# Side-chain swaps in a minibinder against a Leuconostoc helix-turn-helix protein

A loop tryptophan was the most distinctive residue of the target site, lying beside a largely nonpolar stretch of helices. The target was a helix-turn-helix domain-containing protein from Leuconostoc mesenteroides, possibly just one domain of it. Nothing was tested at the bench: all structures and binding effects were computed.

Target sequence: MNNKKGSVIKEIRKIRGISQQRLGVLIGSQSMVSRIENNKTEPTDHTILLLCDALNISFEEYFSAAFGKKNNLKTLTTVLSQYYQDNDRQKLNQLTQLLQNDTIKNPSDPFMRHYYLMSLSTLYHLDFLVASIDDQNELIDYFFNISYWQFYNLCLLANVVNMIHVERITP

Starting binder: MSEDDEEEIEEAEEALEELEEARERGEDASEAFEKIVDFMFKYGMINSPLLAQASDSDSEVTDKFIDLALKLGNALQRLLKSS

The predicted pose of the binder on its target:
Amino acid sequence: MNNKKGSVIKEIRKIRGISQQRLGVLIGSQSMVSRIENNKTEPTDHTILLLCDALNISFEEYFSAAFGKKNNLKTLTTVLSQYYQDNDRQKLNQLTQLLQNDTIKNPSDPFMRHYYLMSLSTLYHLDFLVASIDDQNELIDYFFNISYWQFYNLCLLANVVNMIHVERITP
Amino acid sequence: MSEDDEEEIEEAEEALEELEEARERGEDASEAFEKIVDFMFKYGMINSPLLAQASDSDSEVTDKFIDLALKLGNALQRLLKSS
């Protein structure tokens, strides 16, 4: 198993049909490409951006391939969006039950719980329902304690805010 | 959907202004809040895969949505602090 950054760059370059010399013209030099591909030099952030542009891949594609990261938020939101647009209550119910079971199996993992709440929120939006008081309190406590509104938390907010009854925020 | 997003964002921005004004005056903000919630869910749910790739997008609509979501998050924290 080799998940090193250099082998990812080499594989993508070969798929695109680009020589080391050609890529080197675009990012600096062929020698730089060779050292990066053989993991002898760590590319700077600037060089990574040049590589992504030259190879026509997104920054996310590069990091997903290089570090083997699984983007569960992206997968979940893609599935939820499809089921919502298709008005597929049966699949939403099945997914919500699976996520609830995963939360029970992993009680200390807040991501599993958040994924369940996002799926439940999608069902409630179709039926114009709000969450239980306990679920609302959990969401309120989570959002109250956020110090930085990074992308994960913004995406979570957008997908669960409808579960908070307006009375919780009215003066 | 992309074409309608700009109109919906403008409506959501107006609702956020209404929410902030009602909060400052101690007035009922329920209608404004519900407008923002509807926008956040609809746009966020439909476009969440695109938002997950926001670093690849130079869409003005996506940037405005992120800014609006940040403002809403901060407003919610202030509203939740009041007893």

The 83-residue binder met the target mainly through helices 2 and 3. Each variant was built on and compared with the parent sequence, the best design up to that point. All swaps were in the binder.

## Helix 2 and outlying contacts

The first variant combined p.Phe41Val and p.Gln53Glu. Phe41 had rested against target Tyr84, Thr122, His125 and Asn162, and Gln53 against target Lys74. Predicted affinity went down. No reliable binding arrangement emerged, but valine probably could not fill the space left by the ring.

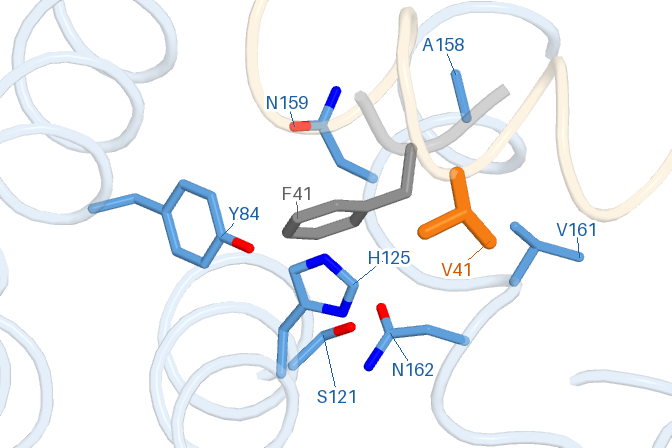
The p.Phe41Val swap near target Tyr84, His125 and Asn162, with the old side chain gray, the new one orange and target residues blue. These views use one predicted model apiece and draw its polar contacts as dashes; the description keeps to bonds found in a majority of the models.

The swaps p.Ser30Thr and p.Lys81Tyr changed residues touching target Val166 and Phe144, respectively. The variant was predicted to be a poorer binder than the parent sequence. Its placement was uncertain, leaving the cause unknown.

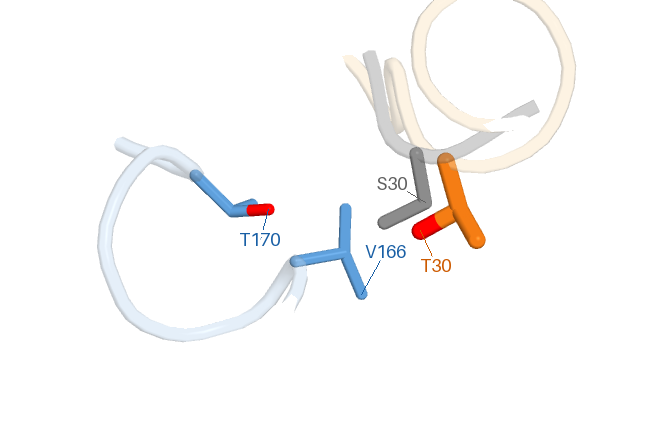
The p.Ser30Thr swap, overlaid on the parent's pose, near target Val166 and Thr170.

Next, p.Glu34Val altered a residue that grazed target Val166, while p.Phe41His replaced the ring beside target Tyr84 and His125. The computed verdict was strongly destabilizing for binding. The complex could not be modelled reliably; histidine may have been too polar for this spot, though neither swap was tried alone.

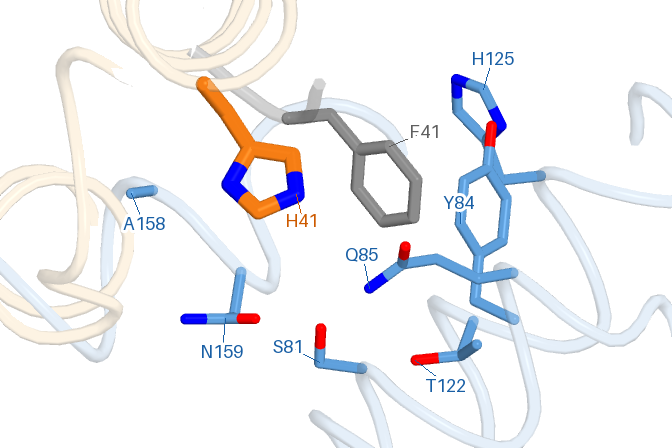
The p.Phe41His swap, overlaid on the parent's pose, near target Tyr84, Thr122 and His125.

Another variant paired p.Glu34Arg, again at the edge of target Val166, with p.Met40Leu, where methionine had covered target Ala158. With these introduced, predicted affinity fell. No dependable structure showed whether the charge reversal or the branched leucine was responsible.

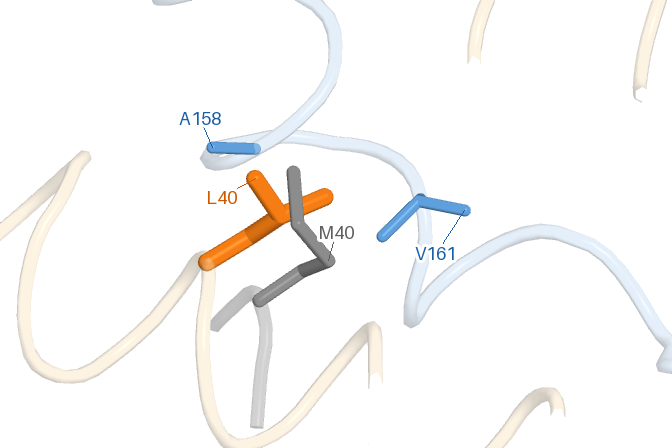
The p.Met40Leu swap near target Ala158 and Val161.

The swaps p.Val37Ala and p.Met45Ile came together. Val37 had touched target Val161 and Asn162; Met45 had lain against target Leu80, Ser81, Tyr84 and Thr122, with a backbone hydrogen bond to Ser81. Predicted affinity went up sharply, and this variant became the parent sequence. Ala37 kept only Val161, and Ile45 kept everything but Thr122. Binder Phe33 and Leu72 gained target Val161 and binder Leu76 gained target Phe143, while contacts from binder positions 48, 49 and 51 lapsed. Shorter side chains may have let the helices settle closer, but the credit could not be divided.

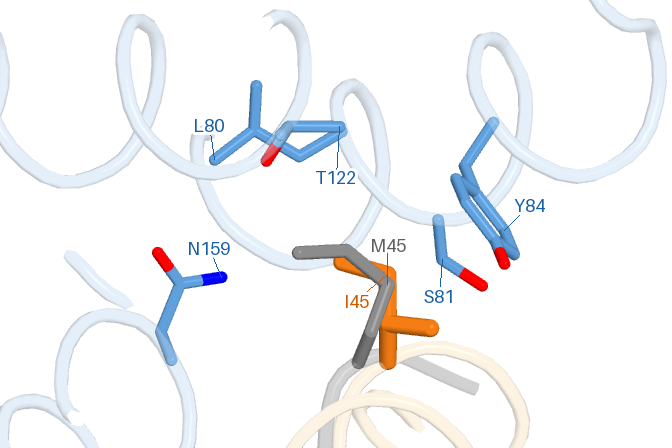
The p.Met45Ile swap near target Leu80, Ser81, Tyr84 and Thr122.

The single swap p.Lys42Leu replaced a lysine lying against target His125. It made a better predicted binder and was carried into the parent sequence. Leu42 touched both His125 and Tyr84 of the target, whose rings probably suited a compact, uncharged neighbor. Binder Ala54 and Phe65 also picked up target Phe151, and binder Ser48 gained a hydrogen bond to the target Thr77 backbone.

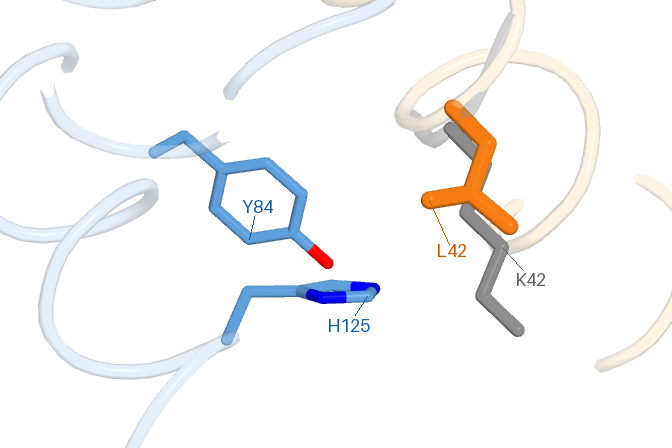
The p.Lys42Leu swap near target Tyr84 and His125.

In this parent, binder Phe41 contacted target Tyr84, Thr122, His125 and Asn159 and shared a backbone hydrogen bond with Ala158. The computed verdict on p.Phe41Asn was strongly destabilizing. Asn41 hydrogen-bonded to target His125 and the backbones of Ala158 and Asn159, but left Tyr84 and Thr122. Polar bonds apparently could not replace a buried nonpolar ring.

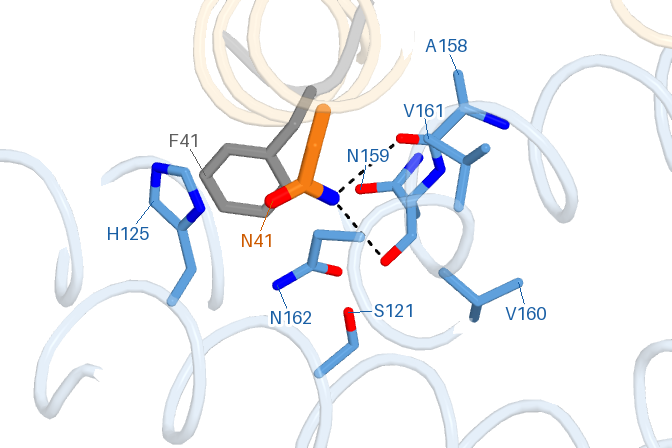
The p.Phe41Asn swap near target His125, Ala158 and Asn159.

The swap p.Asp38Thr removed an aspartate that hydrogen-bonded to target His125 and, through its backbone, to Asn162. Predicted affinity fell steeply. No trustworthy pose resulted, though losing the carboxylate beside the histidine was a plausible cause.

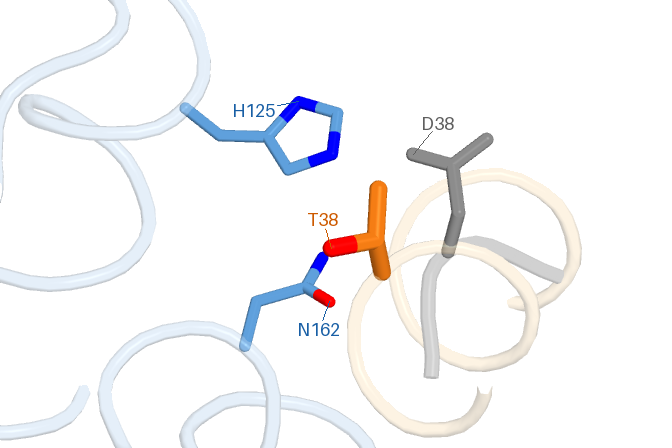
The p.Asp38Thr swap, overlaid on the parent's pose, near target His125 and Asn162.

## The end of helix 2 and the following loop

The swaps p.Ala52Val and p.Ala54Gly changed one alanine that touched and backbone-bonded to target Lys74 and another that touched target Phe151. Predicted affinity held steady, so the parent sequence was retained. Val52 stayed against Lys74 without the hydrogen bond, and Gly54 made no lasting contact, suggesting that this edge contributed little.

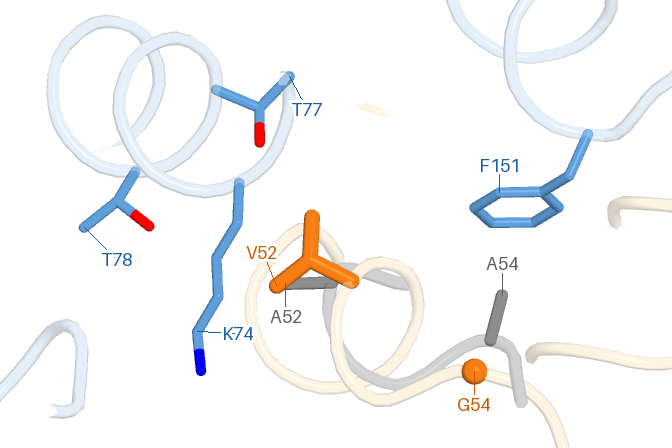
The p.Ala52Val and p.Ala54Gly swaps near target Lys74 and Phe151.

The swap p.Leu51Val shortened a side chain that only brushed target Phe151. It gave an equivalent predicted binder and was not kept. Val51 brushed target Thr78 instead, presumably trading one marginal contact for another.

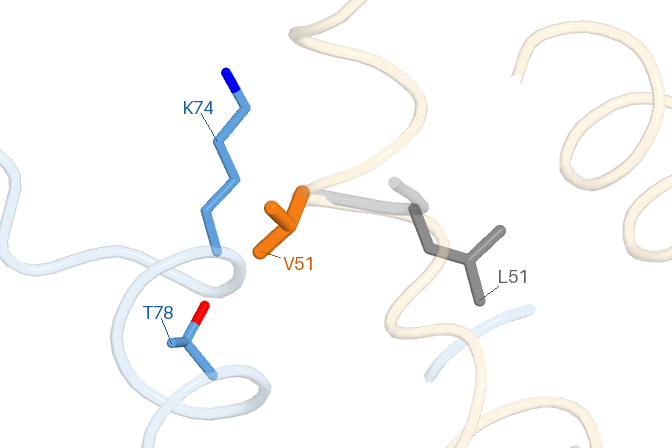
The p.Leu51Val swap, with the old binder overlaid on the new pose, near target Lys74 and Thr78.

The swap p.Ser55Glu changed a loop serine with no consistent target partner. The computed verdict was neutral, and the parent sequence stood. Glu55 found no partner either, and its charge probably stayed in solvent.

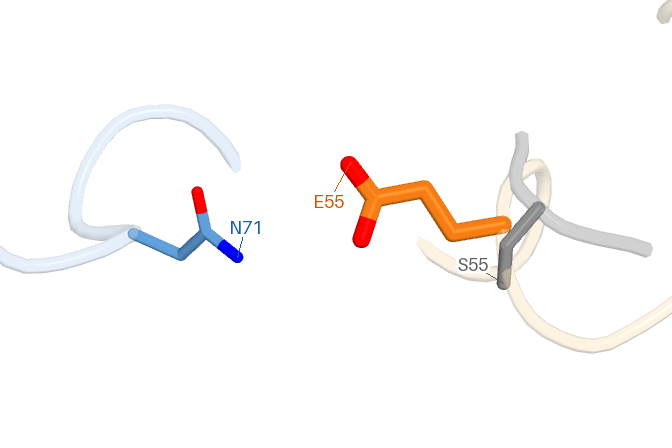
The p.Ser55Glu swap near target Asn71.

## Helix 3 and the core of helix 2

The swaps p.Phe65Leu and p.Leu76Phe were made together. Phe65 had covered target Phe151, Leu154, Cys155 and Ala158, and Leu76 had touched target Phe143 and Ile169. Predicted affinity fell steeply. Leu65 lost hold of the target, while Phe76 reached target Phe143, Leu157, Val161 and Ile164. Either a gap at 65 or crowding at 76 could have outweighed the added contacts.

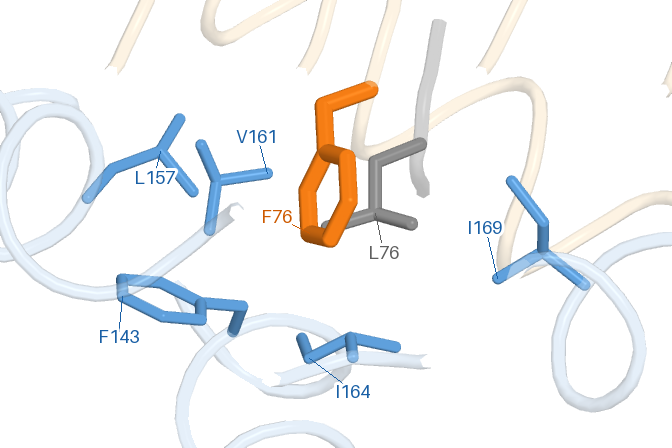
The p.Leu76Phe swap near target Phe143, Leu157, Val161 and Ile164.

The swap p.Phe65Tyr added a hydroxyl to the same ring over target Phe151 and Leu154. Predicted affinity held steady, and the swap was not adopted. Tyr65 retained only target Ala158, so the contacts did not explain the tolerance, although aromatic bulk may have sufficed.

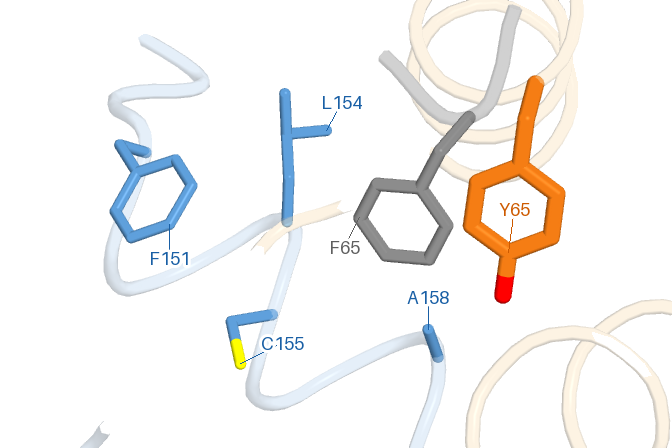
The p.Phe65Tyr swap near target Phe151, Leu154, Cys155 and Ala158.

One variant joined p.Asp38Glu, at the hydrogen bonds to target His125 and Asn162, with p.Met40Leu, over target Ala158. It was an equivalent predicted binder and did not replace the parent sequence. Leu40 still covered Ala158, while Glu38 only skimmed the aspartate's partners. Set against the threonine variant, this suggested that negative charge at 38 mattered more than exact bonding geometry.

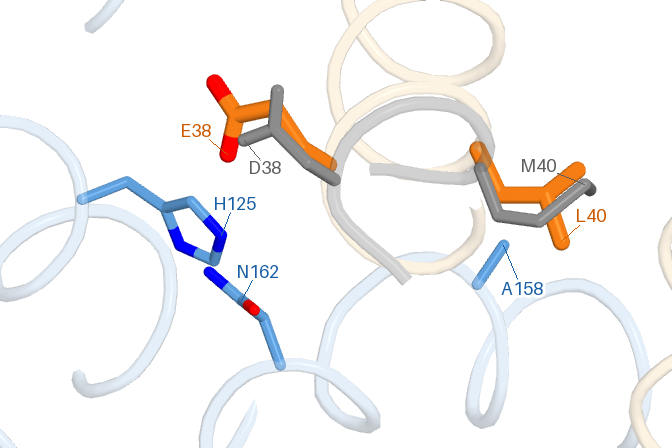
The p.Asp38Glu and p.Met40Leu swaps near target His125, Ala158 and Asn162.

The swap p.Asp28His, at a slight contact with target Thr170, accompanied p.Phe41Tyr, in the pocket by target Tyr84 and His125. The computed verdict was strongly destabilizing. His28 hydrogen-bonded to Thr170 and Tyr41 to target Thr122, but position 41 lost Tyr84 and its backbone bond to Ala158. The hydroxyl may have displaced the ring, although His28 could also have contributed.

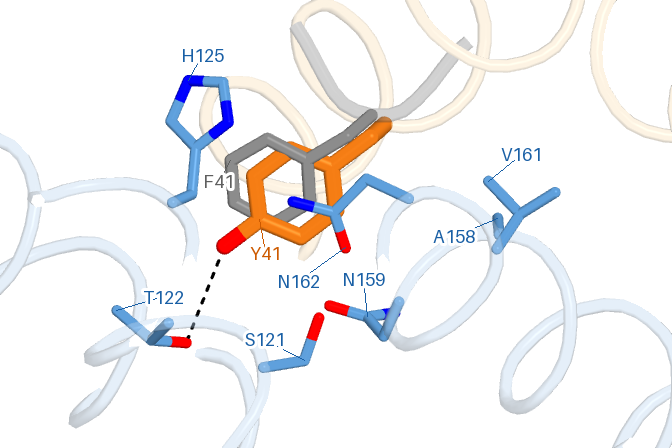
The p.Phe41Tyr swap near target Thr122, His125, Asn159 and Asn162.

## The tryptophan loop and the neighboring nonpolar patch

The swaps p.Leu70Val and p.Gly73Ala both bordered target Trp149. Leu70 had touched it and target Leu154, while Gly73 had grazed it and target Leu157. Predicted affinity fell. Ala73 met Trp149, but Val70 no longer reached it and the hydrogen bond from binder Asn74 vanished, suggesting a poorer fit around the indole ring.

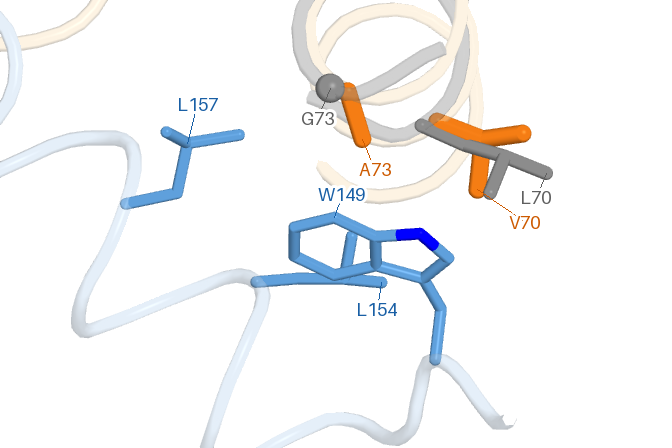
The p.Leu70Val and p.Gly73Ala swaps, with the old binder overlaid on the new pose, near target Trp149, Leu154 and Leu157.

The swaps p.Gln77Ile and p.Leu79Ile followed. Gln77 had lain on target Trp149 and hydrogen-bonded to the backbones of target Phe143 and Ile146; Leu79 had lightly touched target Ile169. Predicted affinity went down sharply. Ile77 contacted Phe143 and Trp149, and Ile79 contacted Ile169. Isoleucine's side chain cannot hydrogen-bond, so unsatisfied target backbone groups were a likely, though not isolated, cause.

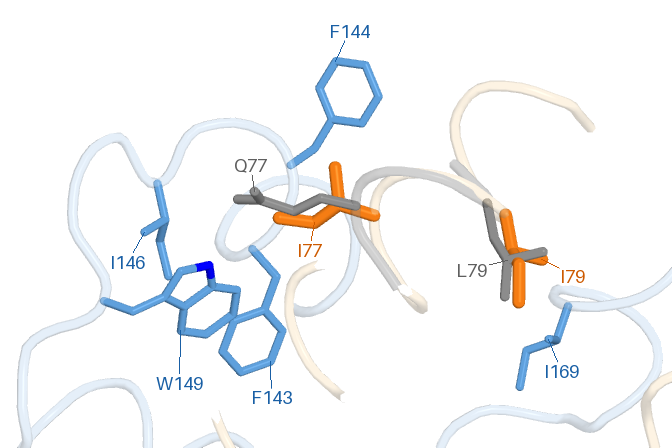
The p.Gln77Ile and p.Leu79Ile swaps near target Phe143, Ile146, Trp149 and Ile169.

The swap p.Phe33Tyr, at a ring against target Val161, Val166 and Ile169, was paired with p.Leu76Glu, at the contact with target Phe143 and Ile169. The result was a far poorer predicted binder, with a shifted pose. Tyr33 hydrogen-bonded to the backbones of target Val161 and Ile164, Glu76 moved to Val166, and binder Arg23 formed a salt bridge with target Glu167. These gains probably could not offset putting polar groups into a nonpolar patch.

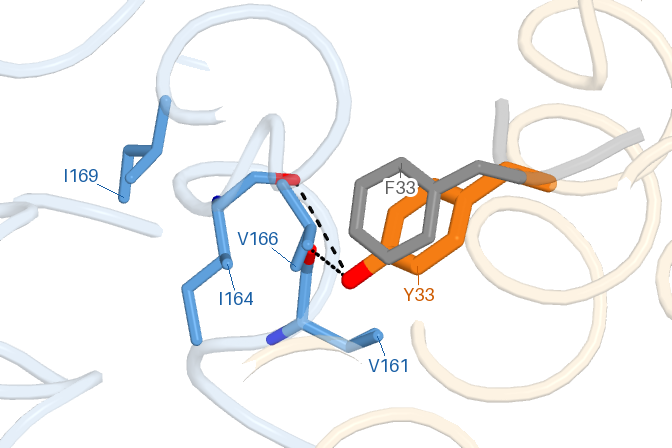
The p.Phe33Tyr swap near target Val161, Ile164, Val166 and Ile169.

## What the predictions favored at this site

The best design carried p.Val37Ala, p.Lys42Leu and p.Met45Ile, and was predicted to bind far better than the start, with a confidently modelled interface.

Final binder: MSEDDEEEIEEAEEALEELEEARERGEDASEAFEKIADFMFLYGIINSPLLAQASDSDSEVTDKFIDLALKLGNALQRLLKSS

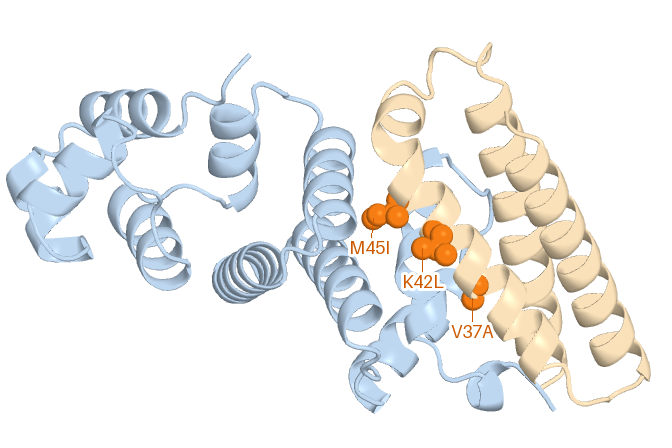
The final complex, with the target pale blue, the binder pale orange and side chains that differ from the start as orange spheres.

On binder helix 2, the predictions favored phenylalanine at 41, leucine at 42 and isoleucine at 45 around target Tyr84, with alanine at 37 and an acidic residue at 38 beside target His125. On helix 3, they favored an aromatic ring at 65 and keeping Leu70, Gly73, Asn74 and Gln77 around target Trp149 and its loop. Binder Phe33 and Leu76 suited the nonpolar patch at target Ile169. Many of these preferences rested on paired swaps.

Binder positions 51, 52, 54 and 55 tolerated the changes tried. The predictions argued against replacing Phe41, dropping the charge at 38, removing the amide of Gln77, or trading nonpolar packing for new hydrogen bonds and buried charge.